Biochemist: The target is an iron-sulfur cluster assembly accessory protein, and the binder is an antibody Fv.

The target sequence, possibly one domain of the protein, is: MSIKVTDNAFKRVDELIKLESNPSLVLRVVVDGGGCSGFVYNYALVSSNDITKDDCIIEKDNIKVVIDEISQQLMVDCIIDFIEELGSSYFEIRNPLAKNKCGCGNSFSV

The starting design is: VH: QVQLVQSGAEVKKPGASVKVSCKASGYTFTFYFMHWVRQAPGQGLEWMGYIFAYIDTTKYNEKFKGKATMTSDTSASTAYMELSSLRSDDTAVYYCARPKHNLMAGLYWGQGTTVTVSS VL: DIVMTQSPSTLSASVGDRVTITCKASQSIRYPPAWYQQKPGKAPKLLISDASTLESGVPSRFSGSGSGTEFTLTISSLQPDDFATYFCQQLHLYVLTFGQGTKLEIK

Computed backbone of the complex, before any changes:
């Protein structure tokens, strides 16, 4: 099982960590219920102390994206991307095997 | 509206087992965790674990590993919690509870099932 | 694991009093805790979610506040129906933790 993070997403995480002036921060991605396909994705910057042994850690250039055991099973073969469009920017989860894509549940907190 | 209806009170002898049921209605059963919470007489609330039917996974509070077994029947929208090798200190009210949101605090509760273990 | 420390354990008060119950988290929590009222022989009743959002049907004398590690439940003018046990509850990565409870007794 693999979850991928795009270079755009890593770049954005790096920018967010720098805005917080705390290099120990990592991006946590968690699946919640209630979206169009039944699940919504949540994104938060958390301390590296929040990382557990059951987390999946995806790293590039010392920037970490961490995904808990439950969310890993719900995100098999997904791609975490960062999208910049006219008037908006957001993290997006894509399943390359899915025929329909829903943009619901793009939320972020620090 | 969300409803969680639990099975009735049980009186058991030490060494027996009991299986508590929690029938859910008013939502898509597989999309939400089902938590189990214990309350011994005069005591606070203890989280026992959860089952998440969407991926058929469970997690137990370490205290209850080997004591509790959580299962579900998705076609019946029913969660189960079985307690084995009952002892008198297993006497408690057992609740099923569904979060309002899987990631946020706040639960809808079943009415509770009293399990009494006495010789 | 995140520990929720609730204070006081017991509170004696009179009808009409303003009472405050505090929950302290062992570390900063991302989502605010929920608050419950429990009467003997009954399941806990959800009063407040998301730190300050009153559940439908909960009297406006109940309020919640706080952020970071410290959260409070306040009853602005205590009524006879409010004598009960109160719990805070947090959720982190699908794991629940409850405060130990506060028993609110009539003085």
């Amino acid at each position: 099982m693999s979850i991928k993070v795009t270079d755009n997403a890593f770049k954005r995480v790096d920018e967010l960590i720098k805005l917080e002036s705390n290099p120990s921060l990592v991006l946590r991605v968690v699946v919640d219920g209630g979206g169009c396909s039944g699940f919504v994705y949540n994104y938060a910057l958390v301390s590296s102390n929040d990382i557990t042994k059951d987390d999946c850690i995806i790293e590039k250039d010392n920037i970490k994206v961490v995904i808990d055991e439950i969310s890993q099973q719900l995100m098999v073969d997904c791609i975490i991307d960062f999208i910049e469009e006219l008037g908006s920017s957001y993290f997006e989860i894509r399943n390359p095997l899915a025929k329909n894509k829903c943009g619901c549940g793009n939320s972020f907190s620090v | 509206q969300v409803q969680l209806v639990q099975s009735g009170a049980e009186v058991k002898k030490p060494g027996a087992s009991v299986k508590v049921s929690c029938k859910a209605s008013g939502y898509t059963f597989t999309f939400y965790f089902m938590h189990w919470v214990r309350q011994a007489p005069g005591q606070g609330l203890e989280w026992m674990g959860y089952i998440f039917a969407y991926i058929d996974t469970t997690k137990y509070n370490e205290k209850f590993k080997g004591k509790a077994t959580m299962t579900s029947d998705t076609s019946a929208s029913t969660a189960y919690m079985e307690l084995s090798s009952l002892r008198s200190d297993d006497t408690a009210v057992y609740y099923c509870a569904r979060p309002k949101h899987n990631l946020m605090a706040g639960l809808y509760w079943g009415q509770g099932t009293t399990v009494t273990v006495s010789s | 694991d995140i520990v929720m420390t609730q204070s006081p354990s017991t509170l004696s008060a009179s009808v009409g009093d303003r009472v405050t119950i505090t929950c302290k988290a062992s570390q900063s929590i991302r989502y605010p805790p929920a608050w419950y009222q429990q009467k003997p022989g009954k399941a806990p009743k959800l009063l407040i979610s998301d730190a300050s959002t009153l559940e439908s049907g909960v009297p406006s004398r109940f309020s919640g506040s706080g952020s970071g590690t410290e959260f409070t439940l306040t009853i602005s003018s205590l009524q006879p129906d409010d004598f009960a046990t109160y719990f805070c509850q947090q959720l982190h990565l699908y794991v629940l933790t409850f405060g130990q409870g506060t028993k609110l007794e009539i003085k």

Where does the antibody sit?

Structural biologist: Every structure and binding effect here is a prediction, and nothing is measured. H: and L: mark the heavy and light chains, target residues have no prefix, and numbering runs sequentially along each chain.

The site combines strand residues, including Val30, Asp32, Gly38, Phe39 and Ala44, with a helical patch around Ile70, Gln73 and Leu74. CDR-H1 and CDR-H2 cover Gly38, Phe39 and that patch, while CDR-H3 meets Val30 and Asp32. CDR-L1 lies by Asn42 and Ala44, and CDR-L3 reaches Arg28, Val30, Asp50 and Ile70.

Biochemist: The first round is L:H92Y, in CDR-L3. What happens?

Structural biologist: Predicted affinity stays about the same. L:His92 hydrogen-bonds to Asp50, and tyrosine keeps that bond while also resting against the aspartate. Elsewhere, L:Leu93 gains contact with Asp68 and H:Ile55 loses contact with Ile70. The swap is not kept.

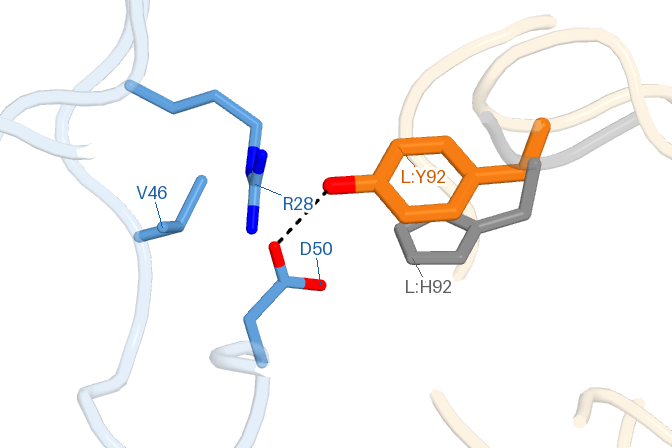
L:H92Y near Arg28, Val46 and Asp50, with the old side chain gray, the new one orange and target residues blue. Only one of the repeated predictions is pictured each time, with dashes for its possible hydrogen bonds; some don't hold up in repeat predictions, and the text doesn't count them.

Biochemist: What about L:Y94P, in the same loop?

Structural biologist: Predicted affinity decreases sharply. L:Tyr94 lies against Val30 and Ile70 and hydrogen-bonds to Ser71 and the backbone of Val31. The variant has no reliable modelled placement, so I can only infer the cause: proline lacks both the aromatic ring and the hydroxyl, and it constrains the loop's backbone.

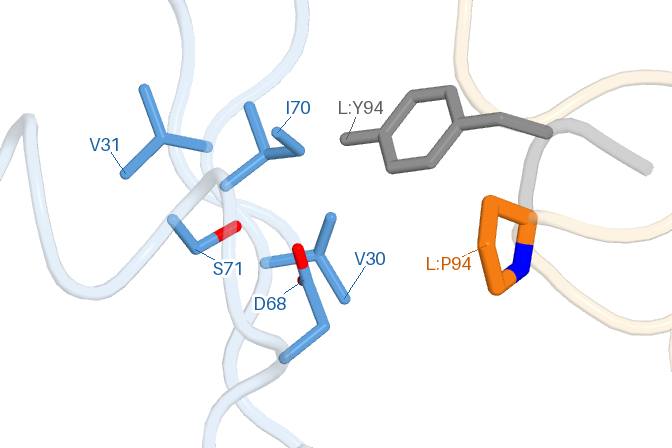
L:Y94P with target residues Val30, Val31, Asp68, Ile70 and Ser71.

Biochemist: And H:F31Y, in CDR-H1?

Structural biologist: It leaves predicted affinity essentially unchanged. H:Phe31 rests on Gly38, where the lack of a side chain can let a ring approach the backbone. Tyrosine does likewise and also reaches Phe39, without evident benefit.

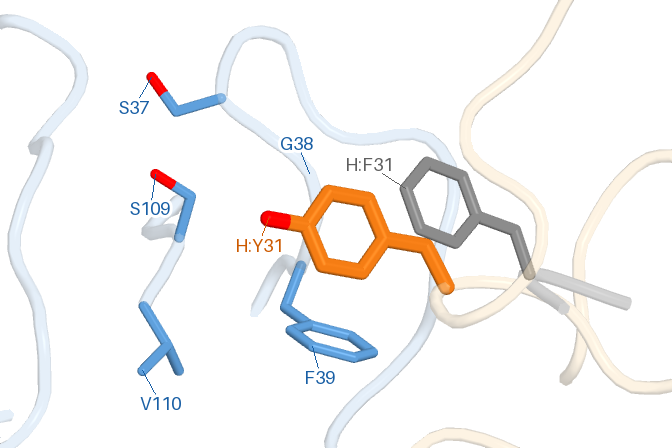
H:F31Y beside target residues Ser37, Gly38 and Phe39.

Biochemist: How does H:Y54L fare, in CDR-H2?

Structural biologist: Predicted affinity decreases. H:Tyr54 spans Phe39 and Leu74, whereas leucine reaches only Phe39. Its neighbor H:Phe52 also loses Phe39, although H:Thr57 picks up Ile70. Leucine is hydrophobic, but probably too small to bridge this surface.

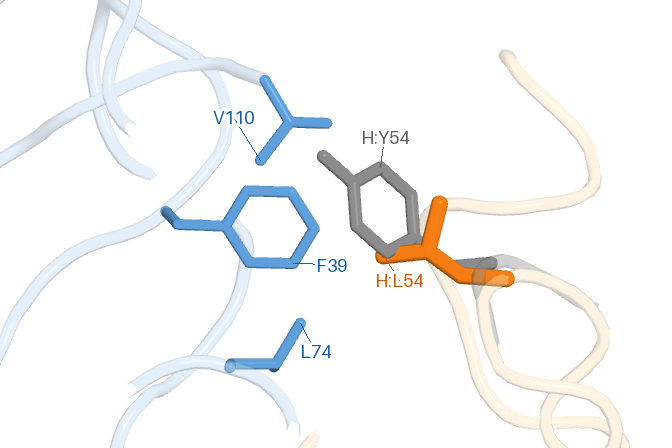
H:Y54L with target residues Phe39, Leu74 and Val110.

Biochemist: What does H:I55R do, one position along?

Structural biologist: It decreases predicted affinity. H:Ile55 sits against Ile70 and Gln73 on the helical patch. The arginine variant cannot be placed with confidence, so its contacts are unknown, but a long, charged side chain may be a poor partner for the nonpolar Ile70.

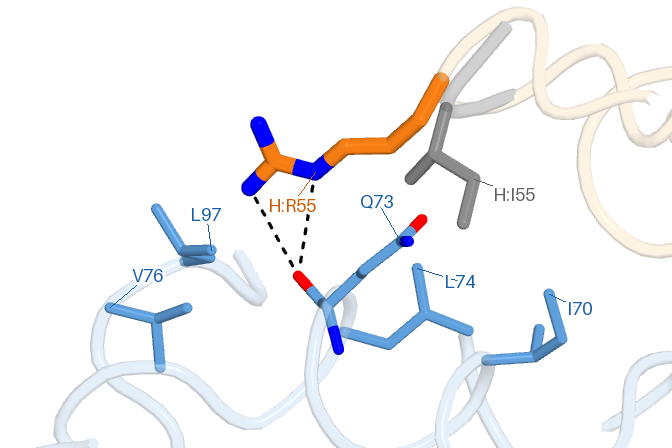
H:I55R near target residues Ile70, Gln73 and Leu74.

Biochemist: And H:I55Q?

Structural biologist: Here the decrease in predicted affinity is large, again with no dependable pose. Glutamine is neutral, so charge alone cannot explain both results. Losing isoleucine's compact hydrophobic surface fits both, though it does not say why glutamine fares worse. The starting design remains the best design so far.

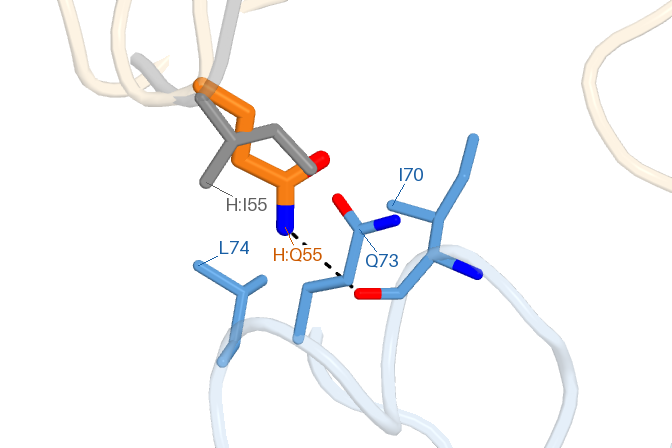
H:I55Q near target residues Ile70, Gln73 and Leu74.

Biochemist: Back in CDR-L3, what comes of L:L93N?

Structural biologist: Predicted affinity increases, and this becomes the best design so far. L:Leu93 leans on Arg28, while asparagine only grazes Asp68. Across the interface, H:Tyr32 now meets Gly33 and hydrogen-bonds to the backbone of Gly34.

There are apparent costs too. L:Arg30 leaves Ala44 and approaches the similarly charged Arg28, L:His92 loses its bond to Asp50, and L:Tyr94 loses its bond to the Val31 backbone. I infer that the gain comes from the antibody settling differently, since the asparagine itself touches so little.

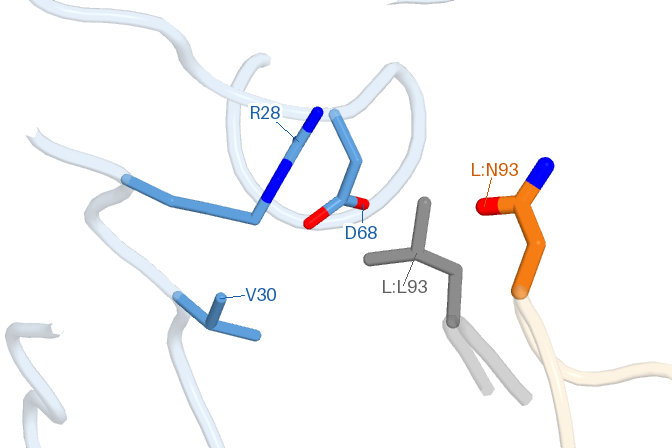
L:L93N with target residues Arg28, Val30 and Asp68.

Biochemist: With that carried forward, what does H:F31K do?

Structural biologist: Predicted affinity decreases. In this design H:Phe31 covers Gly38 and Phe39, and lysine keeps only Gly38. H:Tyr32 also loses its contacts with Gly33 and Gly34, and H:Leu103 loses Asn42. A flat ring seems to seat this loop against the strand better than a flexible, charged chain.

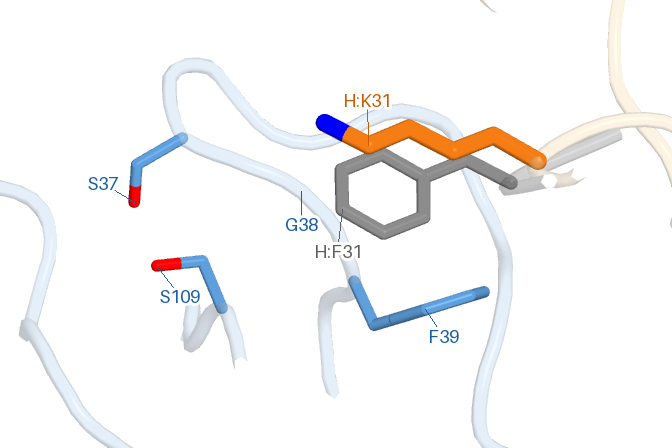
H:F31K beside target residues Ser37, Gly38 and Phe39.

Biochemist: What about H:F52I, in CDR-H2?

Structural biologist: That swap decreases predicted affinity as well. H:Phe52 touches Phe39, Ile70 and Leu74, linking the strand to the helical patch. Isoleucine retains only Ile70. As at H:Tyr54, the reach of the ring appears to matter beyond simple hydrophobicity.

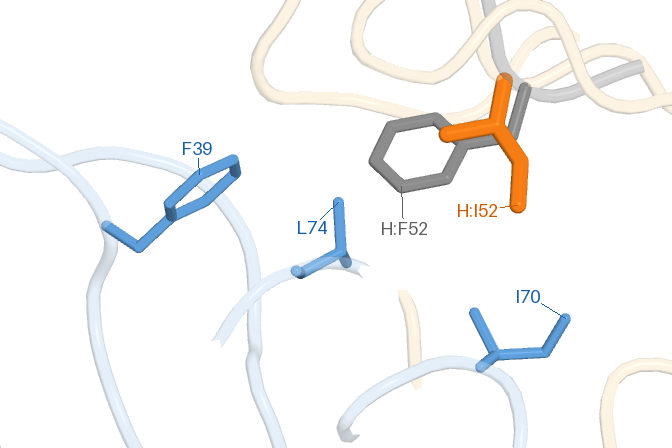
H:F52I with target residues Phe39, Ile70 and Leu74.

Biochemist: This round tries L:Y94P again, now beside L:Asn93. What is the result?

Structural biologist: Predicted affinity again decreases steeply. In this background L:Tyr94 hydrogen-bonds to Asp68 and lies against Asp68 and Ile70. The proline variant yields no trustworthy pose. Although the tyrosine's partners have partly changed, proline seems no more able to stand in for it.

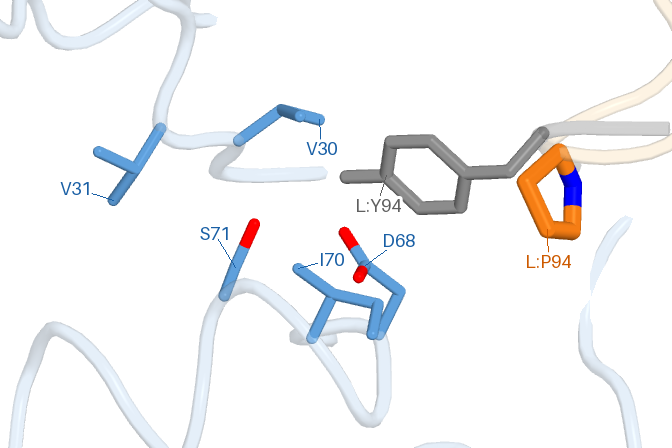
L:Y94P laid onto the earlier design's pose, with target residues Val30, Asp68, Ile70 and Ser71.

Biochemist: How does H:F33W turn out, in CDR-H1?

Structural biologist: There is a large decrease in predicted affinity. H:Phe33 presses against Ile70. The bulkier tryptophan may not fit that space, but its complex is too uncertain to show a clash.

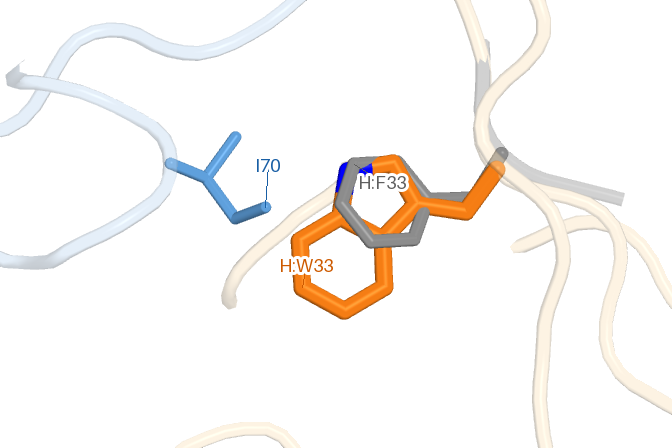
H:F33W next to target residue Ile70.

Biochemist: And H:F33L, at the same position?

Structural biologist: Predicted affinity decreases, though less severely. Leucine only brushes Ile70. H:Tyr50 gains contact with Ile70 and H:Lys59 forms a salt bridge with Glu69, but H:Ile55 loses Ile70, and H:Leu103 loses its packing and backbone hydrogen bond with Asp32. Together, these rounds suggest that phenylalanine's size and shape suit this spot closely.

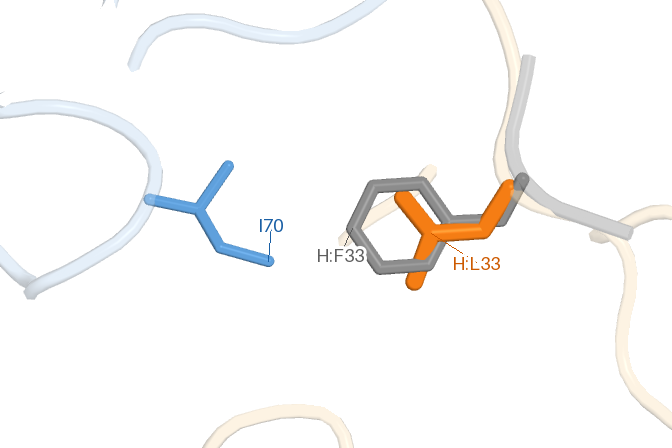
H:F33L next to target residue Ile70.

Biochemist: What happens with H:F31Y in the L:Asn93 background?

Structural biologist: Predicted affinity holds about level, so phenylalanine stays. Either ring covers Gly38 and Phe39. Set beside the lysine result, this suggests that the ring is the useful part and the hydroxyl is merely tolerated.

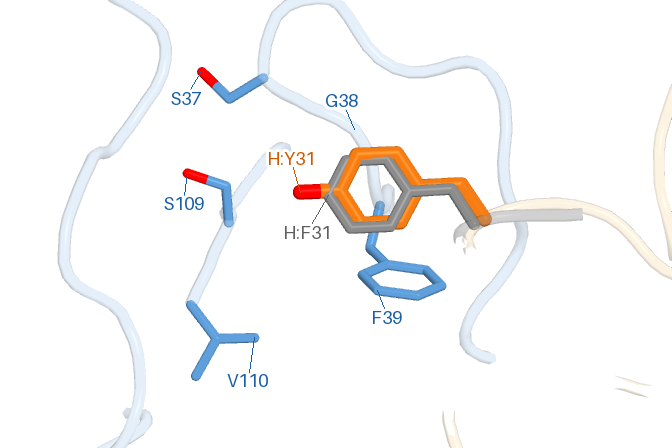
H:F31Y with target residues Gly38, Phe39, Ser109 and Val110.

Biochemist: In CDR-H3, what does H:L103N do?

Structural biologist: It increases predicted affinity, and it joins L:L93N in the best design so far. H:Leu103 touches Val30, Asp32 and Asn42 and makes a backbone hydrogen bond to Asp32. Asparagine keeps only the Val30 contact. However, H:His101 now hydrogen-bonds to Asp32, and L:Arg30 settles against Asp50 and bonds to its backbone. Removing a greasy side chain from beside an aspartate may allow a better polar arrangement, so the benefit could be largely indirect.

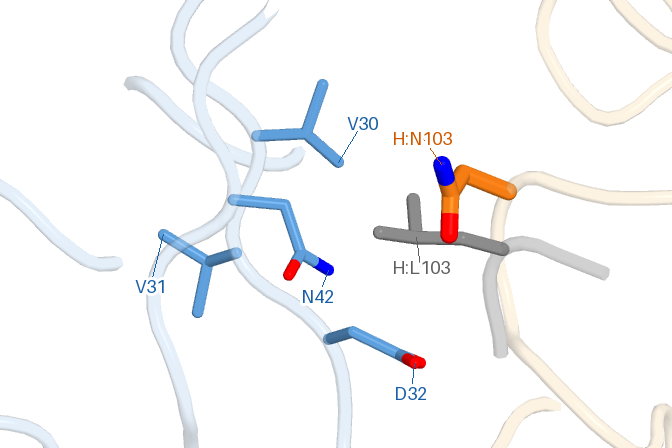
H:L103N with target residues Val30, Val31, Asp32 and Asn42.

Biochemist: From there, how does L:Y94F fare?

Structural biologist: Predicted affinity decreases. Phenylalanine preserves the packing against Asp68 and Ile70, but without the hydroxyl it cannot hydrogen-bond to Asp68. L:Arg30 also loses its bond to the Asp50 backbone, while H:Tyr32 gains packing against Gly34. Since the swap removes only the hydroxyl, that group appears to contribute, probably by donating to the aspartate.

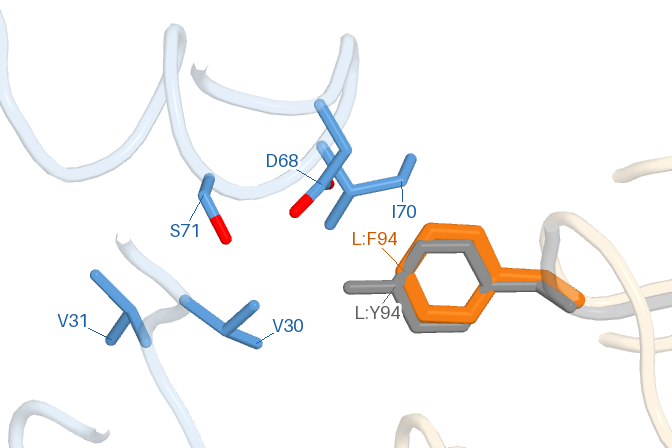
L:Y94F near target residues Val30, Asp68, Ile70 and Ser71.

Biochemist: What about L:R30Y, in CDR-L1?

Structural biologist: Predicted affinity increases, making this the best design so far. L:Arg30 has a salt bridge with Asp50 and a hydrogen bond to its backbone, and it lies against both Asp50 and Arg28, bringing positive charges close together. Tyrosine gives all that up and rests on Ala44 and Val46. H:Phe31 also gains contact with Val110. Relief of repulsion and new hydrophobic packing plausibly outweigh the lost salt bridge, though this swap cannot separate those effects.

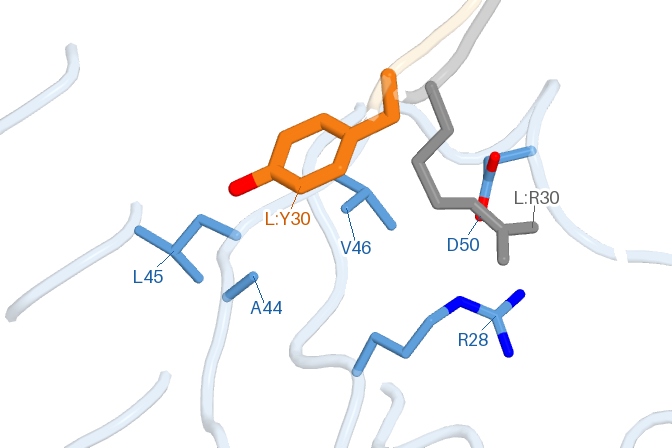
L:R30Y with target residues Arg28, Ala44, Val46 and Asp50.

Biochemist: And H:T28E, in CDR-H1?

Structural biologist: There is no appreciable change in predicted affinity, and the swap is not kept. Neither threonine nor glutamate makes lasting contact with the target, so the added charge presumably has little to act on.

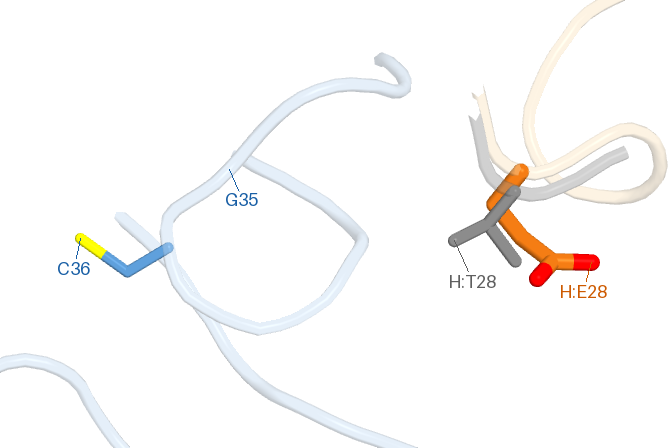
H:T28E with target residues Gly35 and Cys36.

Biochemist: Which design comes out best overall?

Structural biologist: The one carrying H:L103N/L:R30Y/L:L93N. Its predicted affinity shows a large increase over the start, and its interface is modelled with confidence.

Its sequence is: VH: QVQLVQSGAEVKKPGASVKVSCKASGYTFTFYFMHWVRQAPGQGLEWMGYIFAYIDTTKYNEKFKGKATMTSDTSASTAYMELSSLRSDDTAVYYCARPKHNNMAGLYWGQGTTVTVSS VL: DIVMTQSPSTLSASVGDRVTITCKASQSIYYPPAWYQQKPGKAPKLLISDASTLESGVPSRFSGSGSGTEFTLTISSLQPDDFATYFCQQLHNYVLTFGQGTKLEIK

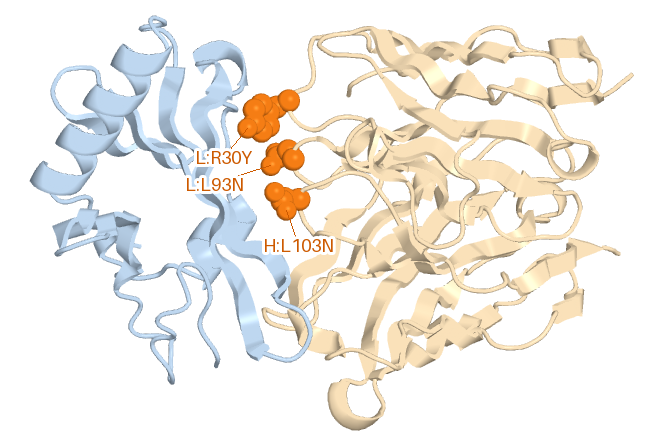
The whole final complex, with the target pale blue, the binder pale orange and the side chains that differ from the start as orange spheres.

Biochemist: So what does this target want from a binder?

Structural biologist: The predictions favor aromatic rings over the surface formed by Phe39, Ile70 and Leu74. That means H:Phe33 on Ile70, H:Phe52 and H:Tyr54 bridging strand and helix, and either phenylalanine or tyrosine at H:31 over Gly38 and Phe39. Beside them, H:Ile55 is preferred to the polar replacements tried.

They also favor hydrogen-bond partners for Asp32 and Asp68. H:His101 and a backbone bond involving H:Asn102 serve Asp32, while L:Tyr94 offers its hydroxyl to Asp68 and its ring to Ile70. At H:103 and L:93, the small, polar asparagine is preferred to leucine, apparently through contacts that shift elsewhere. At L:30, tyrosine on Ala44 and Val46 is preferred to arginine near Arg28, even at the price of a salt bridge.

The predictions argue against proline or phenylalanine at L:94, tryptophan or leucine at H:33, smaller aliphatic side chains at H:52 and H:54, lysine at H:31, and arginine or glutamine at H:55.